# Minibinder substitutions against a DUF4878 domain-containing protein

The target is a DUF4878 domain-containing protein from Pseudomonas turukhanskensis.

Target sequence: MLTRMPPPSTTSRRAVNLYALLATFTACAESPKLDSLEQVRAFITIVVGQAATDEAEAFALLKAHIEAAKGHCPLSIADLDAIAARFTRAAAQRLADLGEPTGVVEFISEKRVGETMVREQFLQHRGRYPSLWTFDFYRTAGGWTLFSVNTDRDAAELLAF

Starting binder sequence: RRVITPRDQLIDFYRFFKSRGASGPFDPDDAERLIEEVGDDPSSAQEARRAFARAYRESAARR

The two are predicted to dock like this:
């Protein structure tokens, strides 16, 4: 769905470009199946980036992934909803402890176990301290499917002091 | 390790959709230039991320 645009004679080049970009995105209709680790990293990047401006939407993306996996995903909707609820309840403390998100995301590591399991670790940059996001995926006939998401681990686990 | 700006996030999303067979009226190089221009502005980048998230959720609901 496109946002209402001002007339072209009064519209900045950036506003026109945004509407054209939105039209491109709304034309995409393919299943969001994750066939490669590159696609997994891209998906996680967007989830963690979206959480900077809309945490509920970030979890809605994860929920959509689980729904698209049609029962292949080991993480249930109920499990994800419980994680999202805990994350939401911690929002005020997270803001006080870590500061505001900057919008920058940092890929830290991709640790594989054989051909079928991967752990992806990302940092969401914030004004005072980063938030560590850890995702575990399992390879099925439905592609790479999420089986764990964790936001409770301290980013200091990545440091050797 | 890779630091990923909001601009880079949008390019990654476009490439993800393209890898899933998405097509549009833009030549791929023109589309990436457009995404870069949108991504240079924080408010436009935020709007674009929301639009992409909506498109993802809509595509996930298809059968």
């Amino acid at each position: 769905m496109l946002t209402r645009m001002p007339p072209p004679s009064t519209t900045s080049r950036r506003a026109v470009n945004l509407y054209a970009l939105l039209a491109t995105f709304t034309a995409c209709a393919e299943s969001p199946k994750l066939d490669s680790l590159e696609q997994v990293r891209a998906f996680i990047t967007i989830v963690v980036g979206q959480a900077a401006t809309d945490e509920a939407e970030a979890f809605a993306l994860l929920k959509a992934h689980i729904e698209a996996a049609k029962g292949h995903c080991p993480l249930s909707i109920a499990d994800l909803d419980a994680i999202a609820a805990r994350f939401t309840r911690a929002a005020a403390q997270r803001l006080a402890d870590l500061g505001e998100p900057t919008g920058v995301v940092e890929f830290i590591s991709e640790k594989r176990v054989g051909e079928t399991m991967v752990r992806e670790q990302f940092l969401q940059h914030r004004g005072r301290y980063p938030s560590l996001w850890t995702f575990d995926f399992y390879r099925t006939a439905g592609g790479w499917t999420l089986f764990s998401v964790n936001t409770d681990r301290d980013a200091a686990e990545l440091l050797a002091f | 390790r890779r630091v990923i700006t909001p601009r880079d996030q949008l390019i990654d999303f476009y490439r993800f959709f393209k890898s899933r067979g998405a097509s549009g009226p833009f030549d791929p190089d023109d589309a990436e230039r457009l995404i870069e221009e949108v991504g240079d502005d924080p408010s436009s980048a935020q709007e674009a991320r929301r639009a992409f998230a909506r498109a993802y959720r809509e595509s996930a609901a298809r059968r």

All structures and outcomes below are computed predictions, and none has been confirmed by experiment.

## 1. Arg63Ser

Taken on its own, Arg63Ser appears to favor predicted binding. The arginine at the binder's C-terminus only grazes target Lys70, whereas the serine forms a hydrogen bond with it involving the backbone. Removing a positive side chain beside a lysine may also ease repulsion. This design becomes the baseline.

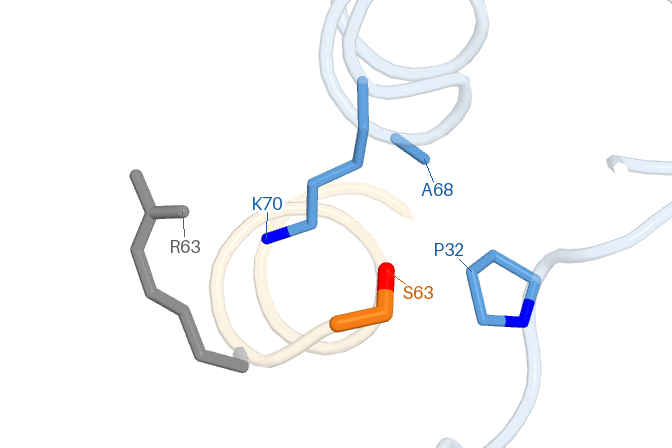
Arg63Ser near target Pro32, Ala68 and Lys70, with the old side chain gray, the new one orange and target residues blue. Only one of the repeated predictions is pictured each time, with dashes for its possible hydrogen bonds; a bond that most other predictions lack is treated as absent in the text.

## 2. Gln9Leu + Glu47Asn

With Gln9Leu + Glu47Asn, the binder is predicted to bind much more loosely. In the baseline, Gln9 in helix 1 rests against target Thr45 and hydrogen-bonds to the backbone of target Gly103, while Glu47 in helix 3 touches target Leu18. The variant cannot be placed reliably on the target. Leucine's inability to make the glutamine's hydrogen bond is a possible cause, but neither substitution is tested alone.

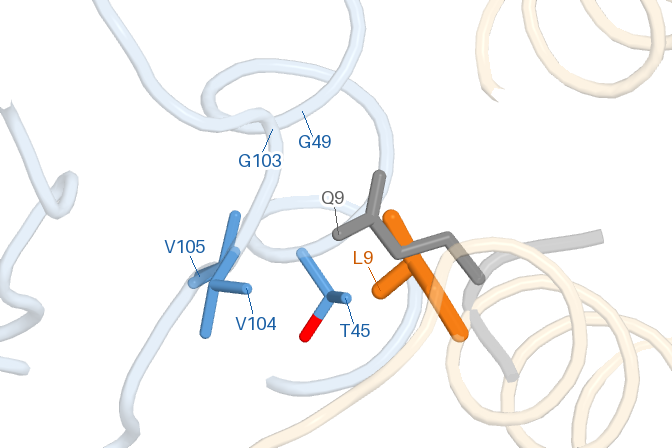
Gln9Leu overlaid on the earlier pose, near target Thr45, Gly49 and Gly103 to Val105.

## 3. Arg2Glu

Arg2Glu is a predicted regression from the baseline. Either residue at this position in the N-terminal loop makes a backbone-to-backbone hydrogen bond with Phe107, in a target strand, and binder Arg20 gains one with target Glu30. The contacts do not explain the decline, though the new negative charge may be unwelcome near target Glu106.

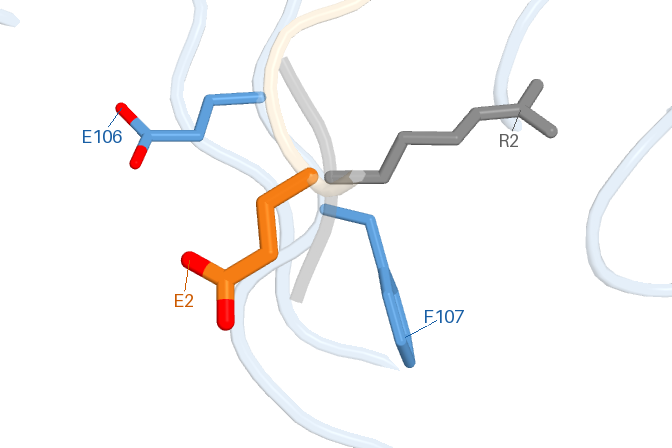
Arg2Glu beside target Glu106 and Phe107.

## 4. Ile4Gly

Compared with the baseline, the binder carrying Ile4Gly shows a large loss of predicted affinity. Ile4 lies against target Thr45 and Val105, and its backbone hydrogen-bonds to that of Val105. With glycine, no dependable binding pose emerges. Glycine's flexibility may make the N-terminal loop harder to hold along the target strand.

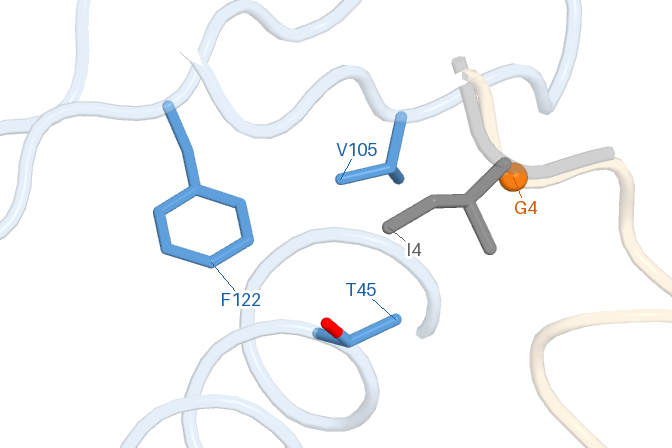
Ile4Gly near target Thr45, Val105 and Phe122.

## 5. Ile4Ala + Asp12Ile

Ile4Ala + Asp12Ile, when placed in the baseline, shifts predicted binding favorably. Ala4 gives up the isoleucine's side-chain contacts but keeps the backbone bond to target Val105, so a large side chain is not essential here. In helix 1, Asp12 only brushes target Thr45, whereas Ile12 settles against target Ala42 and Ile46. Binder Phe16 also gains contact with target Phe43 and Ile46.

A hydrocarbon side chain plausibly suits this nonpolar patch better than a carboxylate, although the two substitutions are not separated. Both carry forward.

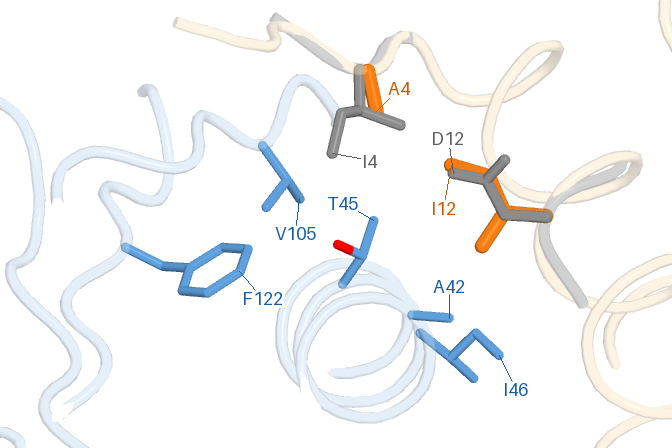
Ile4Ala + Asp12Ile with target Ala42, Thr45, Ile46, Val105 and Phe122.

## 6. Pro6Asn + Gln9His

Taken together, Pro6Asn + Gln9His appears to strongly disfavor predicted binding. Pro6, early in helix 1, sits against target Gly103, but asparagine finds no lasting contact. His9 touches target Thr45 and lacks the glutamine's hydrogen bond to the Gly103 backbone. Binder Phe16 also loses target Phe43 and Ile46. Both holds on Gly103 disappear at once, which may unsettle the helix, and the pair is not kept.

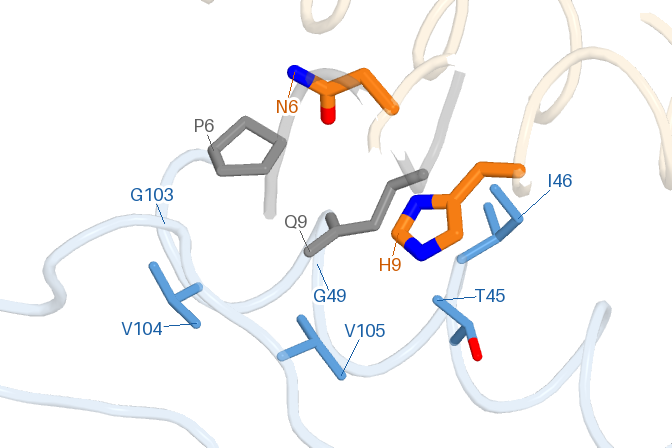
Pro6Asn + Gln9His near target Thr45, Ile46, Gly49 and Gly103 to Val105.

## 7. Lys18Met + Arg49Tyr

Once Lys18Met + Arg49Tyr is introduced, the binder is expected to hold the target more loosely. Lys18 in helix 1 leans on target Phe25, a contact methionine does not maintain. In helix 3, Arg49 touches target Gln50, whereas tyrosine lies against target Thr45, Ile46 and Gly49. The binder shifts, and its Ala22 and Phe26 lose target Phe25 and Leu21, respectively. The ring's new contacts may come at the expense of the overall fit, but either substitution could be responsible.

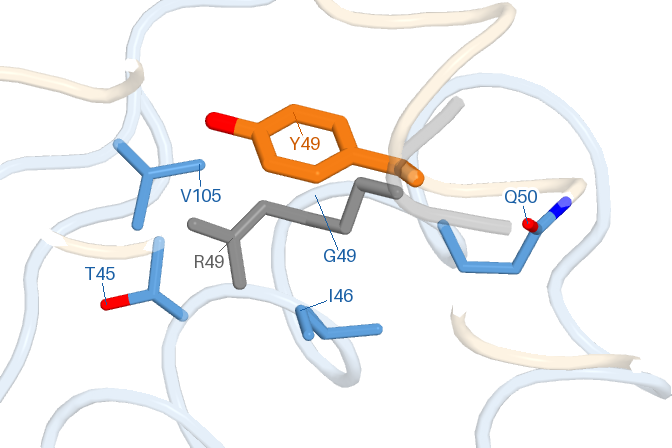
Arg49Tyr near target Thr45, Ile46, Gly49, Gln50 and Val105, with the old binder overlaid on the new pose.

## 8. Arg20Leu

Arg20Leu is a predicted improvement on the baseline. Arg20, in helix 1, engages a target loop through hydrogen bonds to the Ser31 and Lys33 backbones, contacts with Pro32 and Lys33, and a salt bridge to Asp35. Leucine keeps only the Pro32 contact, while binder Phe52 gains one with target Phe25.

Exposed polar interactions compete with water and require a flexible side chain to hold still, so a compact nonpolar contact with proline may be worth more. Leu20 joins the baseline.

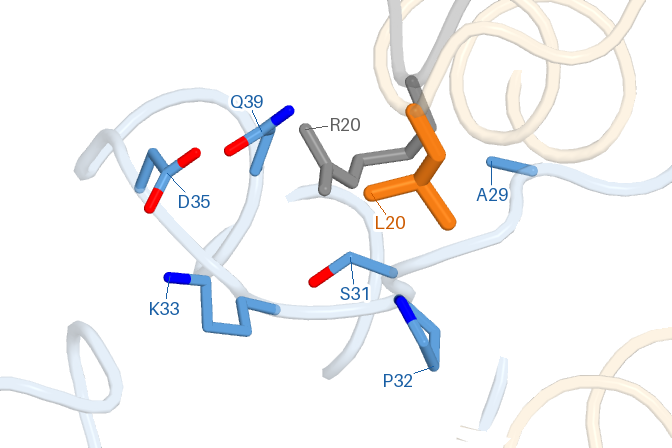
Arg20Leu among target Ala29, Ser31, Pro32, Lys33, Asp35 and Gln39.

## 9. Phe17Leu + Ser43Arg

Relative to the baseline, the binder carrying Phe17Leu + Ser43Arg shows a gain in predicted affinity. Leu17 in helix 1 touches target Phe25, as the phenylalanine does. Position 43 in helix 3 has no persistent target contact as either serine or arginine.

Elsewhere, binder Ser23 gains a backbone hydrogen bond with target Thr26 and binder Ser44 reaches target Leu18, while contacts with target Cys28, Pro32 and Leu61 are lost. The smaller leucine may let the neighboring loops settle together, but the credit cannot be assigned. Both substitutions are retained.

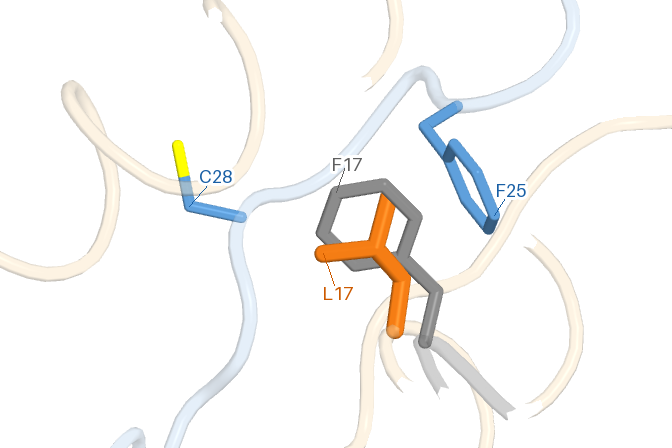
Phe17Leu beside target Phe25 and Cys28.

## 10. Arg2Pro + Ser44Arg

Placing Arg2Pro + Ser44Arg in the baseline shifts predicted binding very unfavorably. Arg2 both touches target Phe107 and bonds to its backbone, and Ser44 in helix 3 sits against target Leu18. The variant has no trustworthy placement on the target. Proline restricts the backbone, and arginine may be too bulky for the serine's place, so either could contribute.

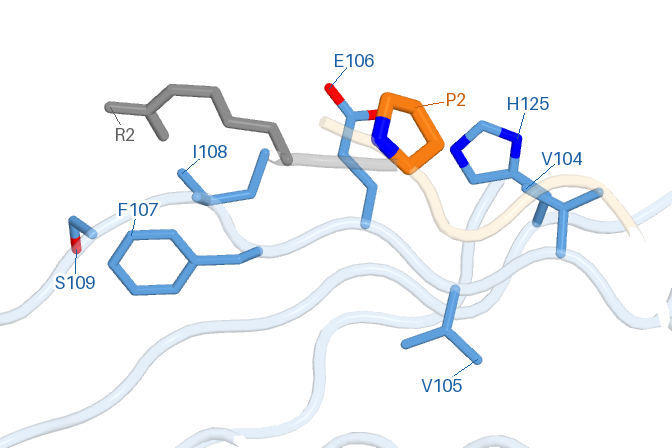
Arg2Pro overlaid on the earlier pose, near target Val104 to Ser109 and His125.

## 11. Arg49Ser

On its own, Arg49Ser appears to weaken predicted binding. In the current baseline, Arg49 lies along target Gly49 and Gln50 and hydrogen-bonds to Gln50 and to the backbone of target Ile46. Serine only skims Gln50, and contacts elsewhere are both gained and lost. The position seems to need arginine's reach and hydrogen-bonding tip, which also fits the result with tyrosine in design 7.

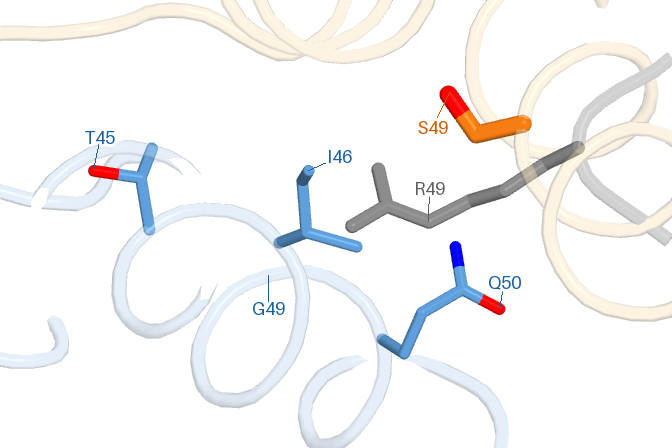
Arg49Ser facing target Thr45, Ile46, Gly49 and Gln50.

## 12. Arg2Pro + Gln46Arg

With Arg2Pro + Gln46Arg in place, modelled binding is far looser. Pro2 loses both of the arginine's interactions with target Phe107. Gln46 in helix 3 has only a marginal contact with target Thr53, and its replacement has no consistent partner. Binder Tyr14 and Lys18 also lose target Thr24 and Phe25, respectively. The disturbance extends beyond the substituted sites and cannot be pinned on either one.

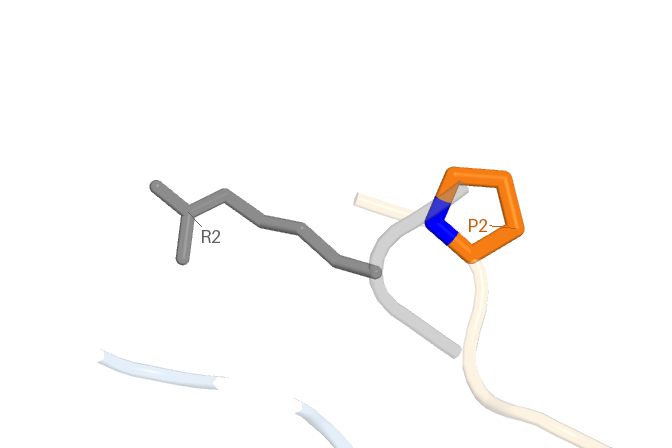
Arg2Pro with the old binder overlaid on the new pose and no target residue close enough to draw.

## 13. Arg2Pro + Ala22Leu

Arg2Pro + Ala22Leu marks a predicted step back from the baseline. Here Pro2 keeps both the contact and the backbone bond with target Phe107, so proline does not always break that pairing. Ala22, in the loop after helix 1, fits against target Phe25 and Ala29, whereas leucine touches target Cys28 instead. Binder Ser23 loses its backbone bond to target Ala27, and binder Tyr14 and Lys18 again lose target Thr24 and Phe25. The larger leucine may pry the loops apart, though proline's share is unknown.

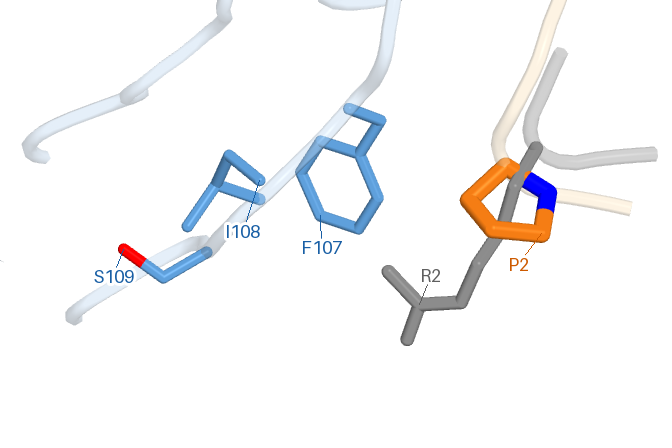
Arg2Pro beside target Phe107, Ile108 and Ser109.

## 14. Arg15Glu

Compared with the baseline, the binder carrying Arg15Glu loses predicted affinity. Neither residue at this helix 1 position makes a sustained target contact, so direct interactions do not explain the result. The binder nevertheless loses contacts with target Thr24 and Phe25 and a backbone bond to target Thr26. The charge reversal may act indirectly, perhaps through nearby binder side chains.

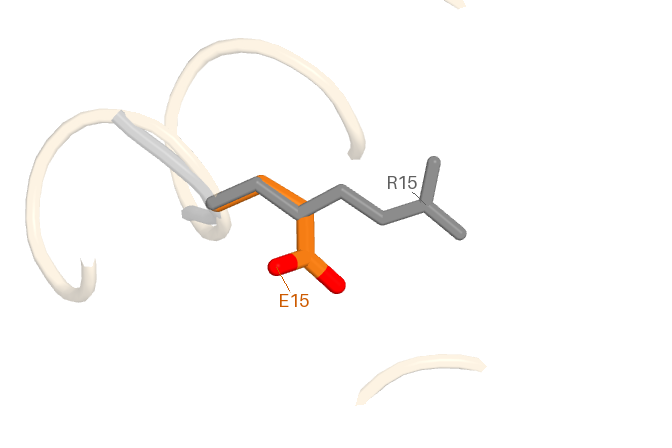
Arg15Glu, with no target residue close enough to draw.

## 15. Asp41Ala

Asp41Ala, when added to the baseline, moves predicted binding sharply downward. Asp41, in the loop between helices 2 and 3, rests against target Arg14, and the alanine variant yields no reliable pose. The aspartate may offer a complementary charge, and it may also stabilize the start of helix 3, as aspartates often do. Alanine can do neither.

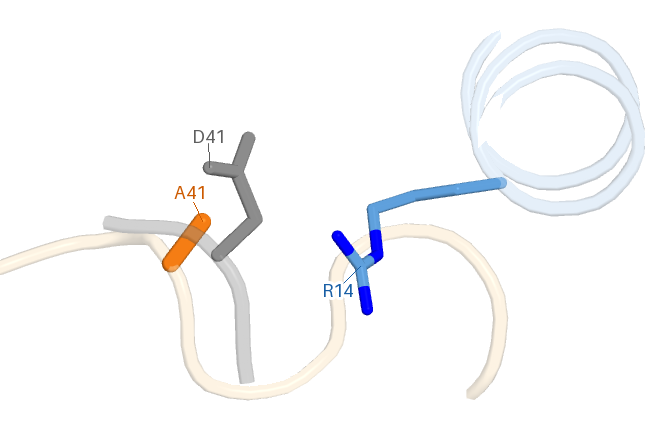
Asp41Ala overlaid on the earlier pose, beside target Arg14.

## 16. Tyr56Ile

By itself, Tyr56Ile appears to disfavor predicted binding. Tyr56 extends from helix 3 to target Phe43 and Ala64, whereas isoleucine meets target Pro32 and Leu61. Binder Ile12 also loses target Ile46, and binder Tyr14 loses target Thr24. Nonpolar character alone seems insufficient, probably because the shorter, branched side chain cannot fill the ring's space.

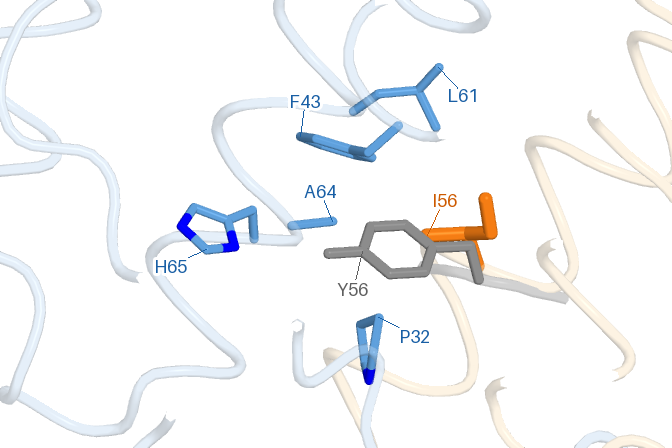
Tyr56Ile among target Pro32, Phe43, Leu61, Ala64 and His65.

## 17. Ser23Gln + Glu58Lys

With Ser23Gln + Glu58Lys, the binder is predicted to bind about as before. Gln23, in the loop after helix 1, keeps the serine's backbone bonds to target Thr26 and Ala27 and adds another hydrogen bond with Thr26. Glu58 in helix 3 only grazes target Cys28, and lysine has no regular contact. Backbone pairing at one site and little contact at the other may explain the tolerance. The baseline is unchanged.

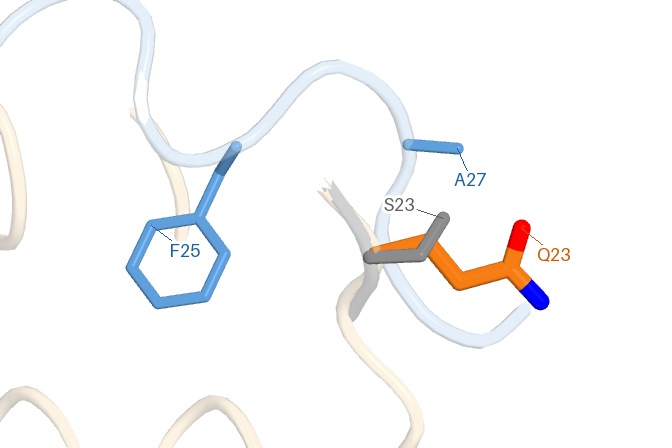
Ser23Gln beside target Phe25 and Ala27.

## 18. Ile12Glu + Ser59Ala

Ile12Glu + Ser59Ala is a large predicted regression from the baseline. Glu12 still touches target Ala42 but trades target Ile46 for Thr45, returning a carboxylate to the nonpolar patch. Ser59 in helix 3 contacts target Ala29 and hydrogen-bonds to its backbone, while alanine has no hydroxyl and only brushes target Cys28 and Pro32. Both losses could matter, and the first agrees with design 5.

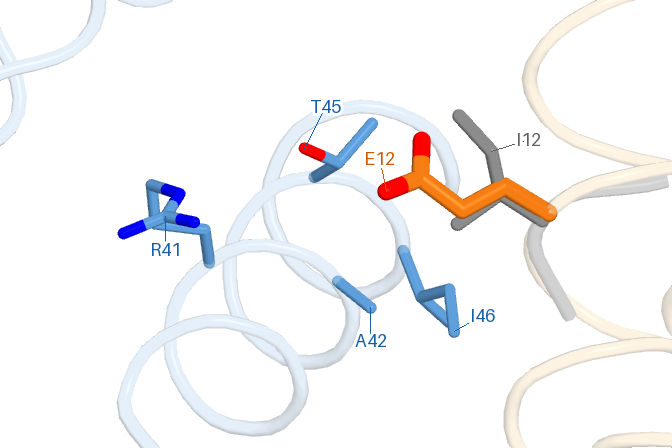
Ile12Glu near target Arg41, Ala42, Thr45 and Ile46.

## What this target wants from a binder

The best design overall is design 9, which carries Ile4Ala + Asp12Ile + Phe17Leu + Arg20Leu + Ser43Arg + Arg63Ser. Its interface is modelled with confidence, and its predicted binding is far better than that of the starting binder.

Final binder sequence: RRVATPRDQLIIFYRFLKSLGASGPFDPDDAERLIEEVGDDPRSAQEARRAFARAYRESAARS

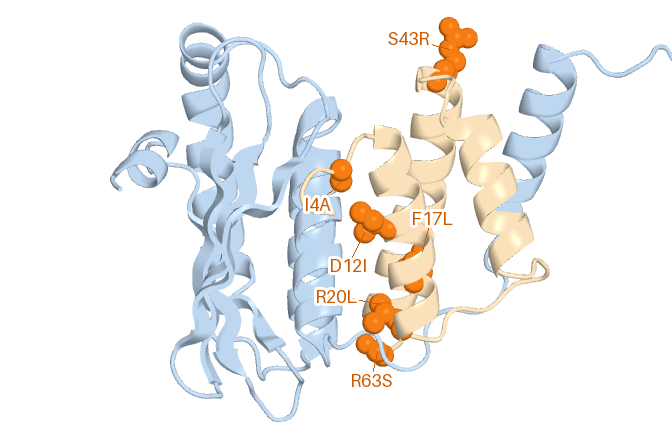
The final complex, with the target pale blue, the binder pale orange and side chains that differ from the start as orange spheres.

The predictions favor nonpolar binder side chains of suitable size: Ile12 and Phe16 against target Ala42 and Ile46, Leu17 and a small Ala22 against target Phe25, Leu20 against target Pro32, and an aromatic Tyr56 against target Phe43 and Ala64.

They also favor backbone pairing from binder positions 2 and 4 to target Phe107 and Val105, and from position 23 to target Thr26 and Ala27. The polar binder residues best supported by single substitutions are Asp41 beside target Arg14, Arg49 reaching target Gln50, and Ser63 beside target Lys70. Binder Pro6 and Gln9 at target Gly103, and Ser59 at target Ala29, also look worth keeping, though they change only in pairs.

In the binder, the predictions argue against glycine at position 4, glutamate at 2 or 15, and smaller side chains at 41, 49 or 56. Less directly, they discourage an acidic residue at 12, proline at 2, and added bulk at 22 or 44.